Scientist: The target is an ACB domain-containing protein from Basidiomycota, with this sequence: MRYTSAQFDKAVATVGQLPKDGPVKPSQPDQLVFYGLYKQATVGDVNTSRPGMMDFVGKAKWDAWKNNEGLSSDDAKSKYVEAFLDILAKNDNEEGAKYKAEIEFA

The starting binder is a nanobody: QLQLVESGGGLVQAGGSLRLSCTASGSSDKMGWFRQGPGKEREFVASIVVSSGSTYYVDSVKGRFTISRDNAKNTLYLQMNSLKSEDTAVYYCAATRSISGISIGHWGKGTRVTVSS

Predicted structure:
């Protein structure tokens, strides 16, 4: 399914505002997927050198971004929305259902 | 292009009932109601999948509100019973439709509901 920029913007805002102690808790791998797709959607293909040896977090972020190389902005936006909606579908809870509806109708 | 026109809002006393209507100019995949109370962000209320009739409600309205649809008239309804002051809001009809594999959201202009104590 393809999604609009408005749906992408809503998904990004929702992910960034998730309560830390709420029922929707993206895993650390999920957060890297969101980061990589966000960078591909807003910047495009990776345009920096892979961070150096001691920057393990920076390497993980760069690799997540690089993994999406070649995707168009619109495709990356759609994949971002899909990834978040998949998390919401796995966590059958009221807060997640609210977020899903807000994104789908955005 | 899809147009949504809400009606049925008004002033009602707490404990009362109202029925909102939303007429759509064409077909859609999902329809729903959102609301925006004074000083609040727009929030989801209820939705219905057009093809299956499956419904979903937020907890705060379960048992009090009923979403339904008349397929022949392309009209969405929200029956609101046992109204509370916190239900005061502008109520918006919303719909999604897929065009060439793209999901597109559509919104009406809203209808105001005021619940007085």
């Amino acid at each position: 399914m393809r999604y609009t920029s408005a749906q992408f913007d809503k998904a990004v805002a929702t992910v960034g505002q998730l309560p830390k102690d709420g029922p929707v808790k993206p895993s650390q791998p999920d957060q890297l997927v969101f980061y990589g797709l966000y960078k591909q959607a807003t910047v495009g293909d990776v345009n920096t050198s892979r961070p150096g040896m001691m920057d393990f977090v920076g390497k993980a972020k760069w690799d997540a971004w690089k993994n999406n190389e070649g995707l168009s902005s619109d495709d990356a936006k759609s994949k971002y929305v899909e990834a978040f909606l998949d998390i919401l579908a796995k966590n059958d809870n009221e807060e997640g259902a609210k977020y899903k509806a807000e994104i789908e109708f955005a | 292009q899809l147009q949504l026109v809400e009606s049925g809002g008004g002033l009602v006393q707490a404990g009362g009932s109202l029925r909102l209507s939303c007429t759509a100019s064409g077909s859609s995949d999902k329809m729903g109601w959102f609301r925006q109370g004074p000083g609040k962000e727009r929030e989801f209320v209820a939705s219905i999948v057009v093809s299956s009739g499956s419904t979903y409600y937020v907890d705060s309205v379960k048992g009090r509100f009923t979403i339904s649809r008349d397929n022949a008239k392309n009209t969405l309804y929200l029956q609101m019973n046992s109204l509370k002051s916190e239900d005061t809001a502008v109520y918006y009809c919303a719909a999604t439709r897929s065009i060439s594999g793209i999901s597109i959201g559509h919104w009406g202009k809203g209808t105001r509901v005021t619940v007085s104590s």

Numbering each chain sequentially, without an antibody scheme, how does the binder sit?

Colleague: It lies against the target's last helix and both chain ends. Binder Phe34, Ser47, Ala94, Thr96 and Trp107 surround target Phe105, and binder Phe44 rests on target Lys98 and Ala101. Binder Lys30 and Lys62 form salt bridges with target Glu104 and Glu94, respectively, while the CDR3 loop runs along the target's N-terminus. All the structures and binding effects here are computed estimates that experiments would have to confirm.

Scientist: The first step is S98W, where the CDR3 serine only grazes target Met1. How does binding shift, if at all?

Colleague: It shifts downward in the prediction, so the start remains our baseline, the best design so far. No reliable pose emerges. The indole may be too bulky beside the target's N-terminus.

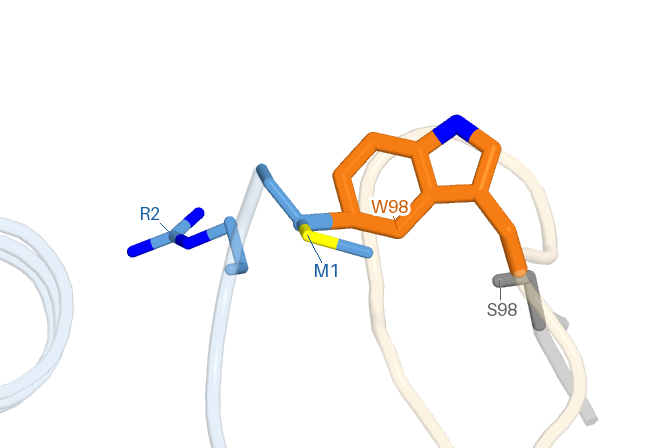
S98W near target Met1 and Arg2, with the old side chain gray, the new one orange and target residues blue. The close-ups each come from a single predicted structure, whose polar contacts are dashed; the discussion ignores those that don't recur across predictions.

Scientist: Binder Lys30 pairs with target Glu104 but lies near the like charge of target Lys100. Which direction does affinity move with K30I?

Colleague: Downward, as modelled, and the binder's placement becomes uncertain. Losing the salt bridge probably costs more than easing the repulsion gains.

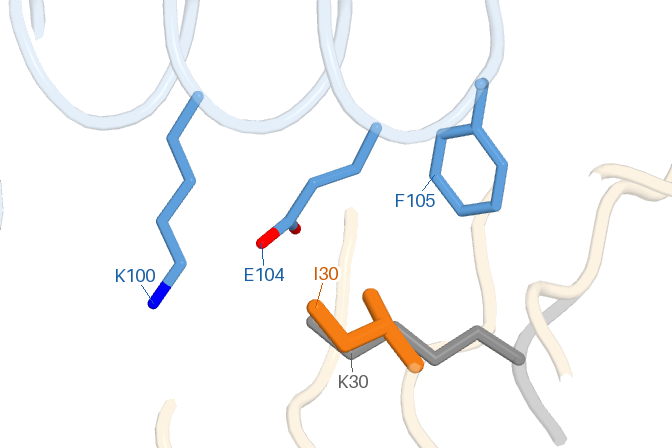
K30I with target Lys100, Glu104 and Phe105.

Scientist: Binder Ala95, at the base of CDR3, just brushes target Phe105. With A95Y, does the binder hold on any differently?

Colleague: Yes, it is predicted to lose hold. There is no dependable structure to inspect, but a tyrosine ring could distort the base of the loop.

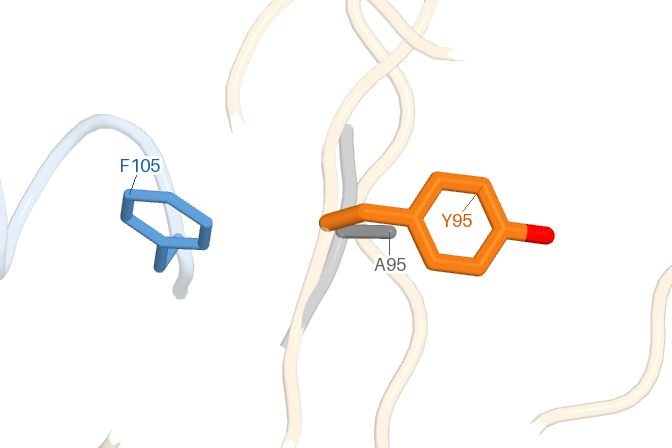
A95Y beside target Phe105.

Scientist: Binder Ser103 lies against target Met1 and Tyr3, and its backbone hydrogen-bonds to that of target Arg2. Does S103P make the binder stick better?

Colleague: No, predicted binding is worse, with no clear pose. Proline lacks an amide hydrogen and restricts the backbone, so it likely disrupts the pairing between the chains.

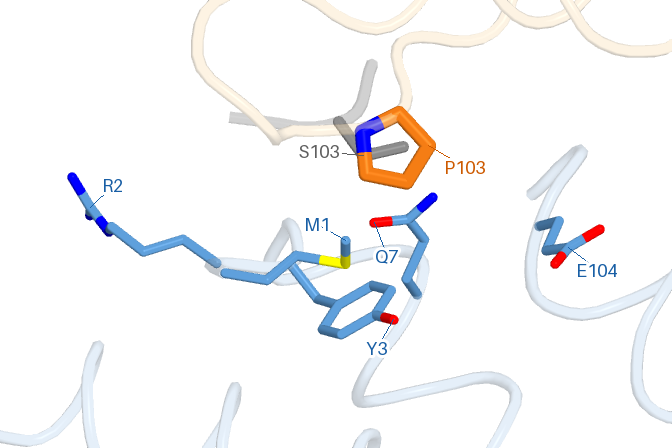
S103P among target Met1, Arg2, Tyr3, Gln7 and Glu104.

Scientist: Binder Met31 has only marginal contact with target Phe105. How does binding shift with M31W?

Colleague: It doesn't shift appreciably in the prediction, so we keep methionine. Tryptophan touches target Phe105 just as lightly, and binder Ser47 loses its packing there. This side chain may point mostly away from the interface.

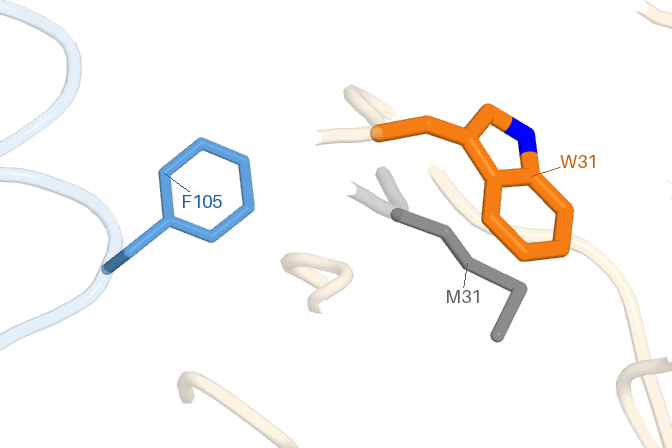
M31W near target Phe105.

Scientist: Binder Tyr56 skims target Ala97. Which way does affinity move with Y56H?

Colleague: Computed affinity stays about where it is, and the baseline stands. Histidine settles against target Ala97, and binder Lys30 gains packing with target Phe105 while binder Ser47 loses it. These changes may roughly cancel.

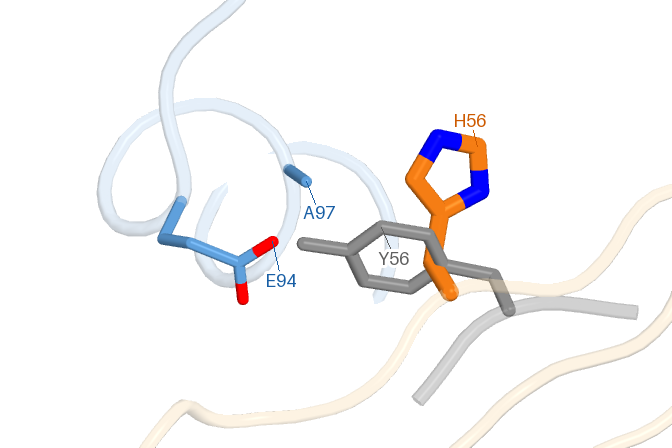
Y56H with target Glu94 and Ala97.

Scientist: Binder Thr96 sits against target Phe105. If we swap in T96W, does the hold change?

Colleague: Yes, the modelled hold weakens, and the complex is poorly defined. Tryptophan is probably more than the space beside that ring can take.

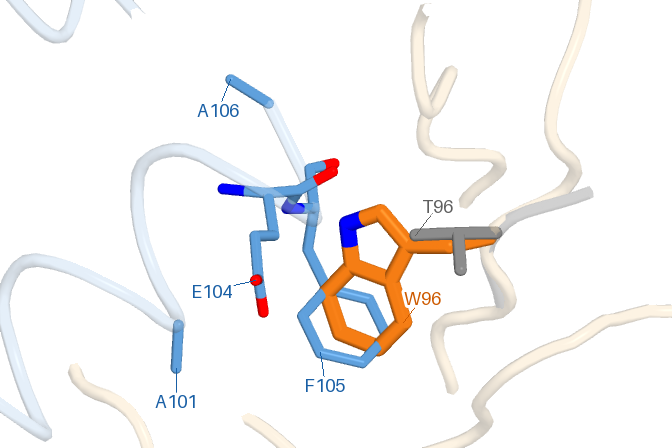
T96W laid onto the baseline's pose, with target Ala101, Glu104, Phe105 and Ala106.

Scientist: Binder Gly32 scarcely reaches target Phe105. Does G32W improve binding?

Colleague: No, it is predicted to make binding worse, without a trustworthy pose. By having no side chain, glycine may leave room for the target's ring that tryptophan would occupy.

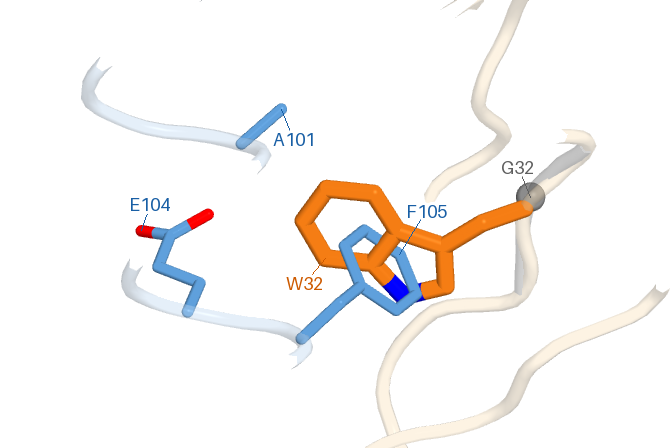
G32W laid onto the baseline's pose, with target Ala101, Glu104 and Phe105.

Scientist: Binder Gly105, late in CDR3, lightly touches the target's Phe105 and Ala106. How does binding shift with G105R?

Colleague: Predicted binding shifts downward, and the new contacts can't be assigned reliably. A long, charged arginine may be hard to fit so close to the target's C-terminus.

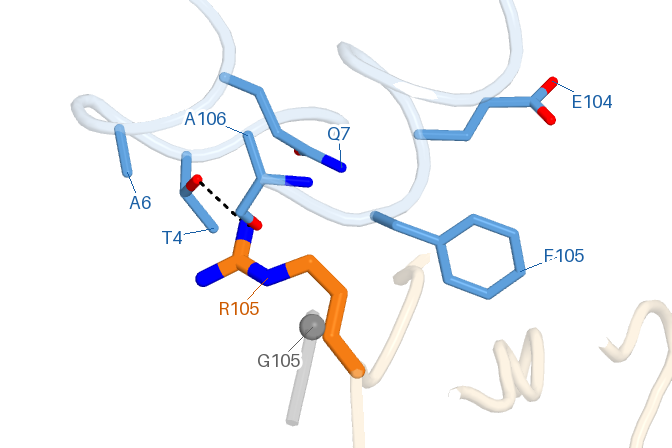
G105R among target Thr4, Ala6, Gln7, Glu104, Phe105 and Ala106.

Scientist: Back at binder Lys30, the salt-bridge partner of target Glu104, where does K30M take affinity?

Colleague: Downward, by the prediction, with the pose left in doubt. Methionine is long and flexible like lysine but uncharged. Together with K30I, that suggests the positive charge matters here.

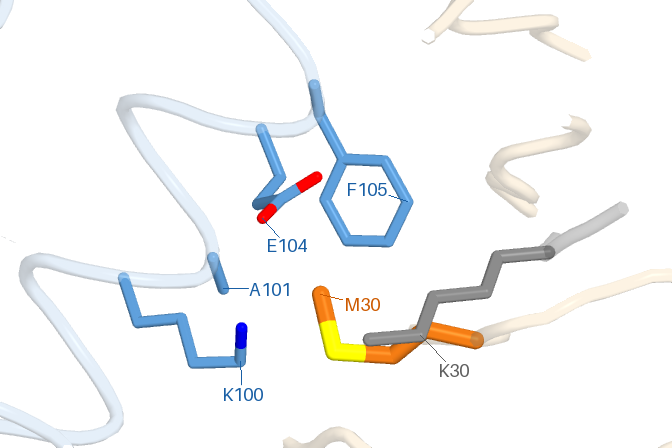
K30M with target Lys100, Ala101, Glu104 and Phe105.

Scientist: Binder Ile102 leans on target Arg2. Does the I102N variant hold on any differently?

Colleague: Yes, it is expected to hold less well, and it has no convincing pose. Asparagine lacks isoleucine's beta branching, which may help keep this stretch extended along the target.

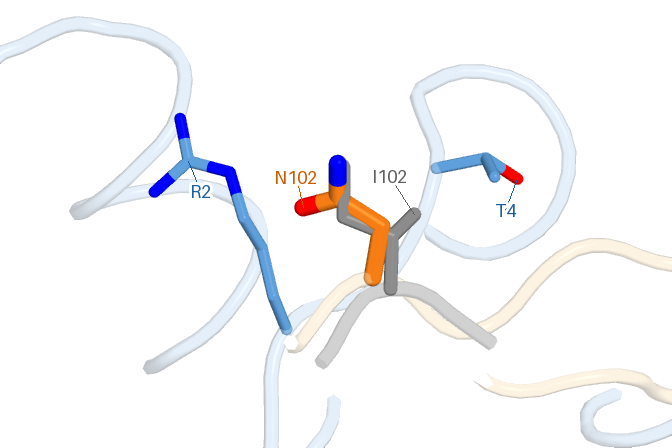
I102N beside target Arg2 and Thr4.

Scientist: Binder Ala94 lines the pocket around target Phe105. Does A94N make the binder stick better?

Colleague: No, computed binding is worse. The geometry is uncertain, but a larger, polar amide would plausibly crowd the ring and be buried without hydrogen-bond partners.

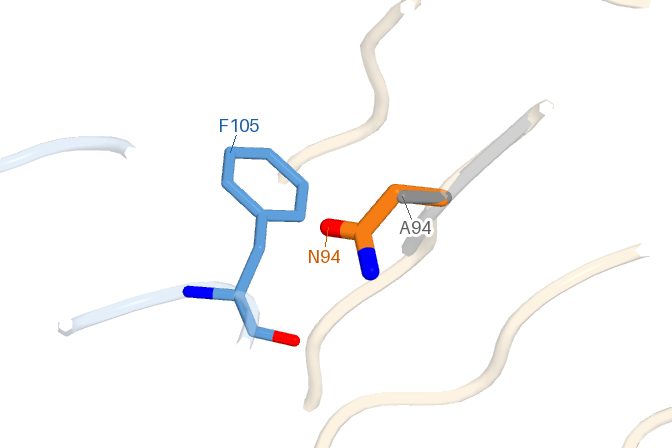
A94N laid onto the baseline's pose, with target Phe105.

Scientist: Binder Ile104 makes glancing contact with target Thr4. Is there any shift with I104Y?

Colleague: Modelled binding shifts downward, with no settled pose. That faint contact doesn't explain the drop, though isoleucine may support the loop's shape in a way tyrosine cannot.

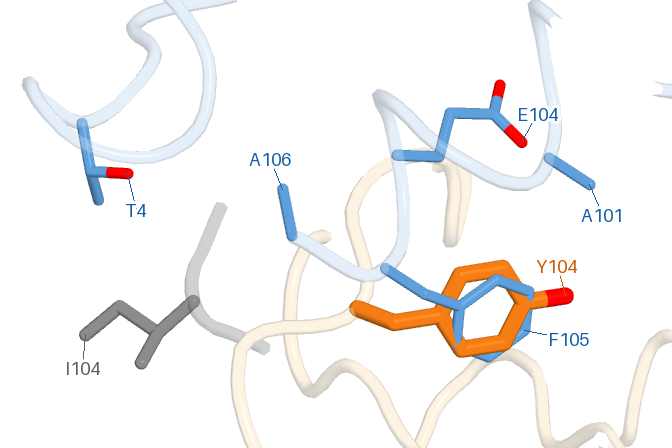
I104Y laid onto the baseline's pose, with target Thr4, Ala101, Glu104, Phe105 and Ala106.

Scientist: Binder Gly105 still only brushes target Phe105 and Ala106. Which direction does affinity move with G105S?

Colleague: Upward in the prediction, so G105S enters the baseline. Serine hydrogen-bonds to the backbone of both target residues and nestles against target Phe105, although binder Ser103 loses its packing with target Met1. A small hydroxyl group seems to suit a space that arginine doesn't.

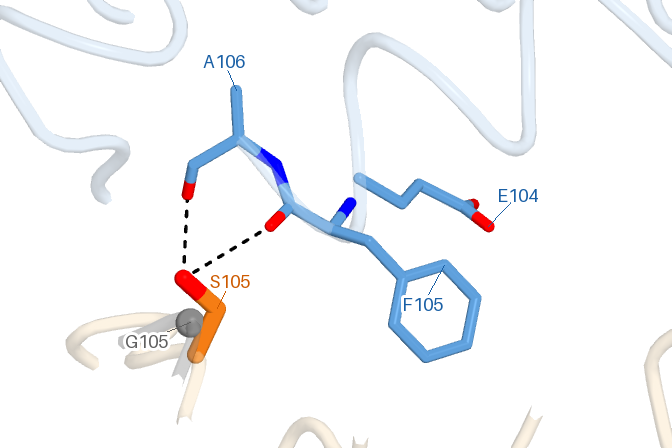
G105S with target Glu104, Phe105 and Ala106.

Scientist: On this baseline, binder Ser98 grazes target Met1. If we swap in S98L, does the hold change?

Colleague: Yes, it is predicted to loosen, so serine stays. Leucine does pack against target Met1, so the contacts don't account for the loss. Since tryptophan also fares worse, this loop position may prefer something small or polar.

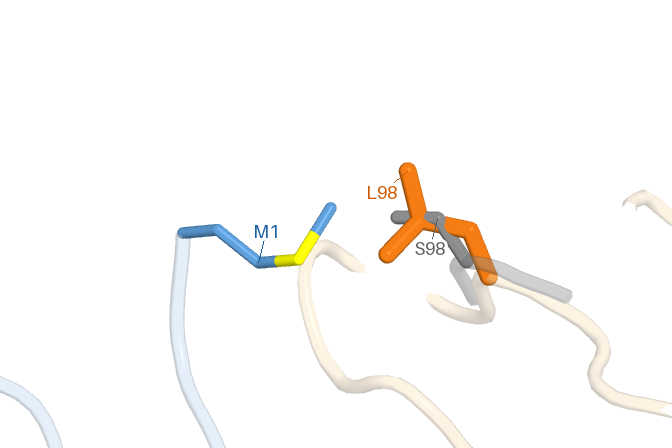
S98L beside target Met1.

Scientist: Binder Thr96 rests against target Phe105. Does T96L make the binder stick better?

Colleague: Yes, it improves predicted binding and joins G105S in the baseline. Leucine contacts both Glu104 and Phe105 of the target, and binder Lys30 now lies against that phenylalanine too. A medium-sized hydrophobic side chain probably fills out the pocket without tryptophan's bulk.

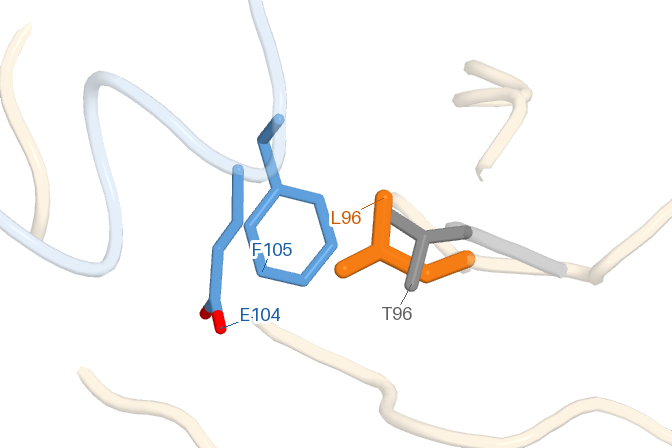
T96L with target Glu104 and Phe105.

Scientist: Binder Ile102 now makes only light contact with target Met1, Arg2 and Thr4. How does binding shift with I102T?

Colleague: It shifts upward, as computed, and I102T is carried forward too. Threonine sits against target Arg2. Unlike asparagine it keeps the beta branch, and being smaller than isoleucine may let it fit more closely.

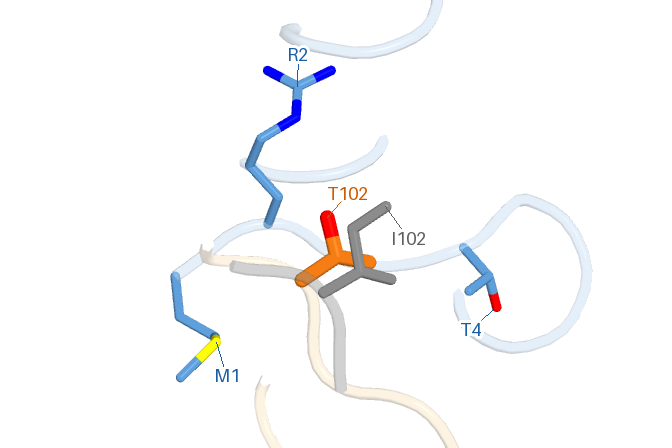
I102T near target Met1, Arg2 and Thr4.

Scientist: Binder Gly101 shares a backbone hydrogen bond with target Arg2. Which way does affinity move with G101E?

Colleague: Far downward in the prediction, so glycine stays. No credible pose remains. The loop may need a backbone shape or a close approach that glycine allows and glutamate doesn't, even with an arginine nearby to attract it.

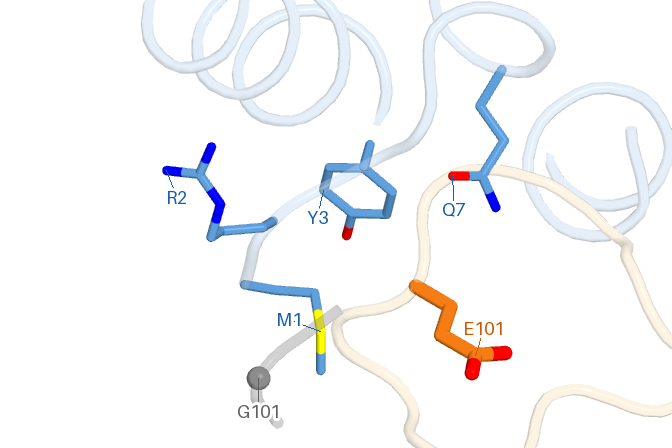
G101E laid onto the baseline's pose, with target Met1, Arg2, Tyr3 and Gln7.

Scientist: Binder Ser105 touches target Phe105 and hydrogen-bonds to the backbone there and at target Ala106. With S105G, does the binder hold on differently?

Colleague: Yes, it is predicted to lose hold, so we keep serine. Glycine merely skims target Phe105, while binder Phe34 gains contact with target Glu102. That apparently fails to make up for serine's hydrogen bonds and packing.

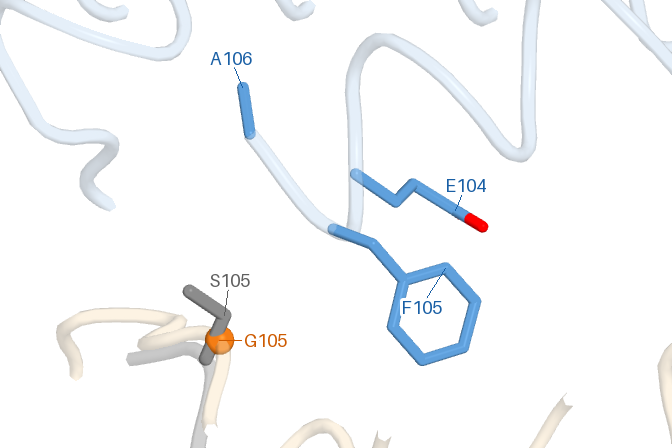
S105G with target Glu104, Phe105 and Ala106.

Scientist: Which design ranks best overall?

Colleague: The one carrying T96L, I102T and G105S: QLQLVESGGGLVQAGGSLRLSCTASGSSDKMGWFRQGPGKEREFVASIVVSSGSTYYVDSVKGRFTISRDNAKNTLYLQMNSLKSEDTAVYYCAALRSISGTSISHWGKGTRVTVSS

Its predicted binding is far better than that of the start, though confidence in the modelled interface is moderate.

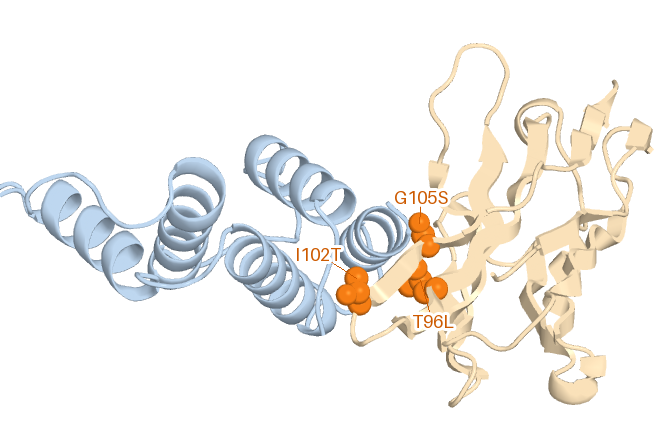
The whole final complex, with the target pale blue, the binder pale orange and the side chains that differ from the start as orange spheres.

Scientist: So what does this target want from a binder?

Colleague: The predictions favor a fitted, largely hydrophobic pocket for target Phe105, made from the binder's aromatic Phe34 and Trp107, small Ala94 and medium-sized Leu96. They favor a positive charge at binder Lys30, facing target Glu104, and a small hydrogen-bonding side chain at binder Ser105 for the target's C-terminal backbone. Binder Phe44 and Tyr56 cover the helix, though Phe44 is untested and histidine does about as well as Tyr56.

Along the target's N-terminus, they favor backbone pairing with target Arg2 through binder Gly101 and Ser103, with a compact, beta-branched threonine between them. In the final model, binder Ser103 also lies against target Met1 and Tyr3 and hydrogen-bonds to target Gln7.

On the binder, they argue against large side chains at positions 32, 95, 98 and 105, tryptophan at 96, tyrosine at 104 and asparagine at 94 or 102. They also disfavor removing the charge at 30, proline at 103 and, above all, glutamate in place of Gly101.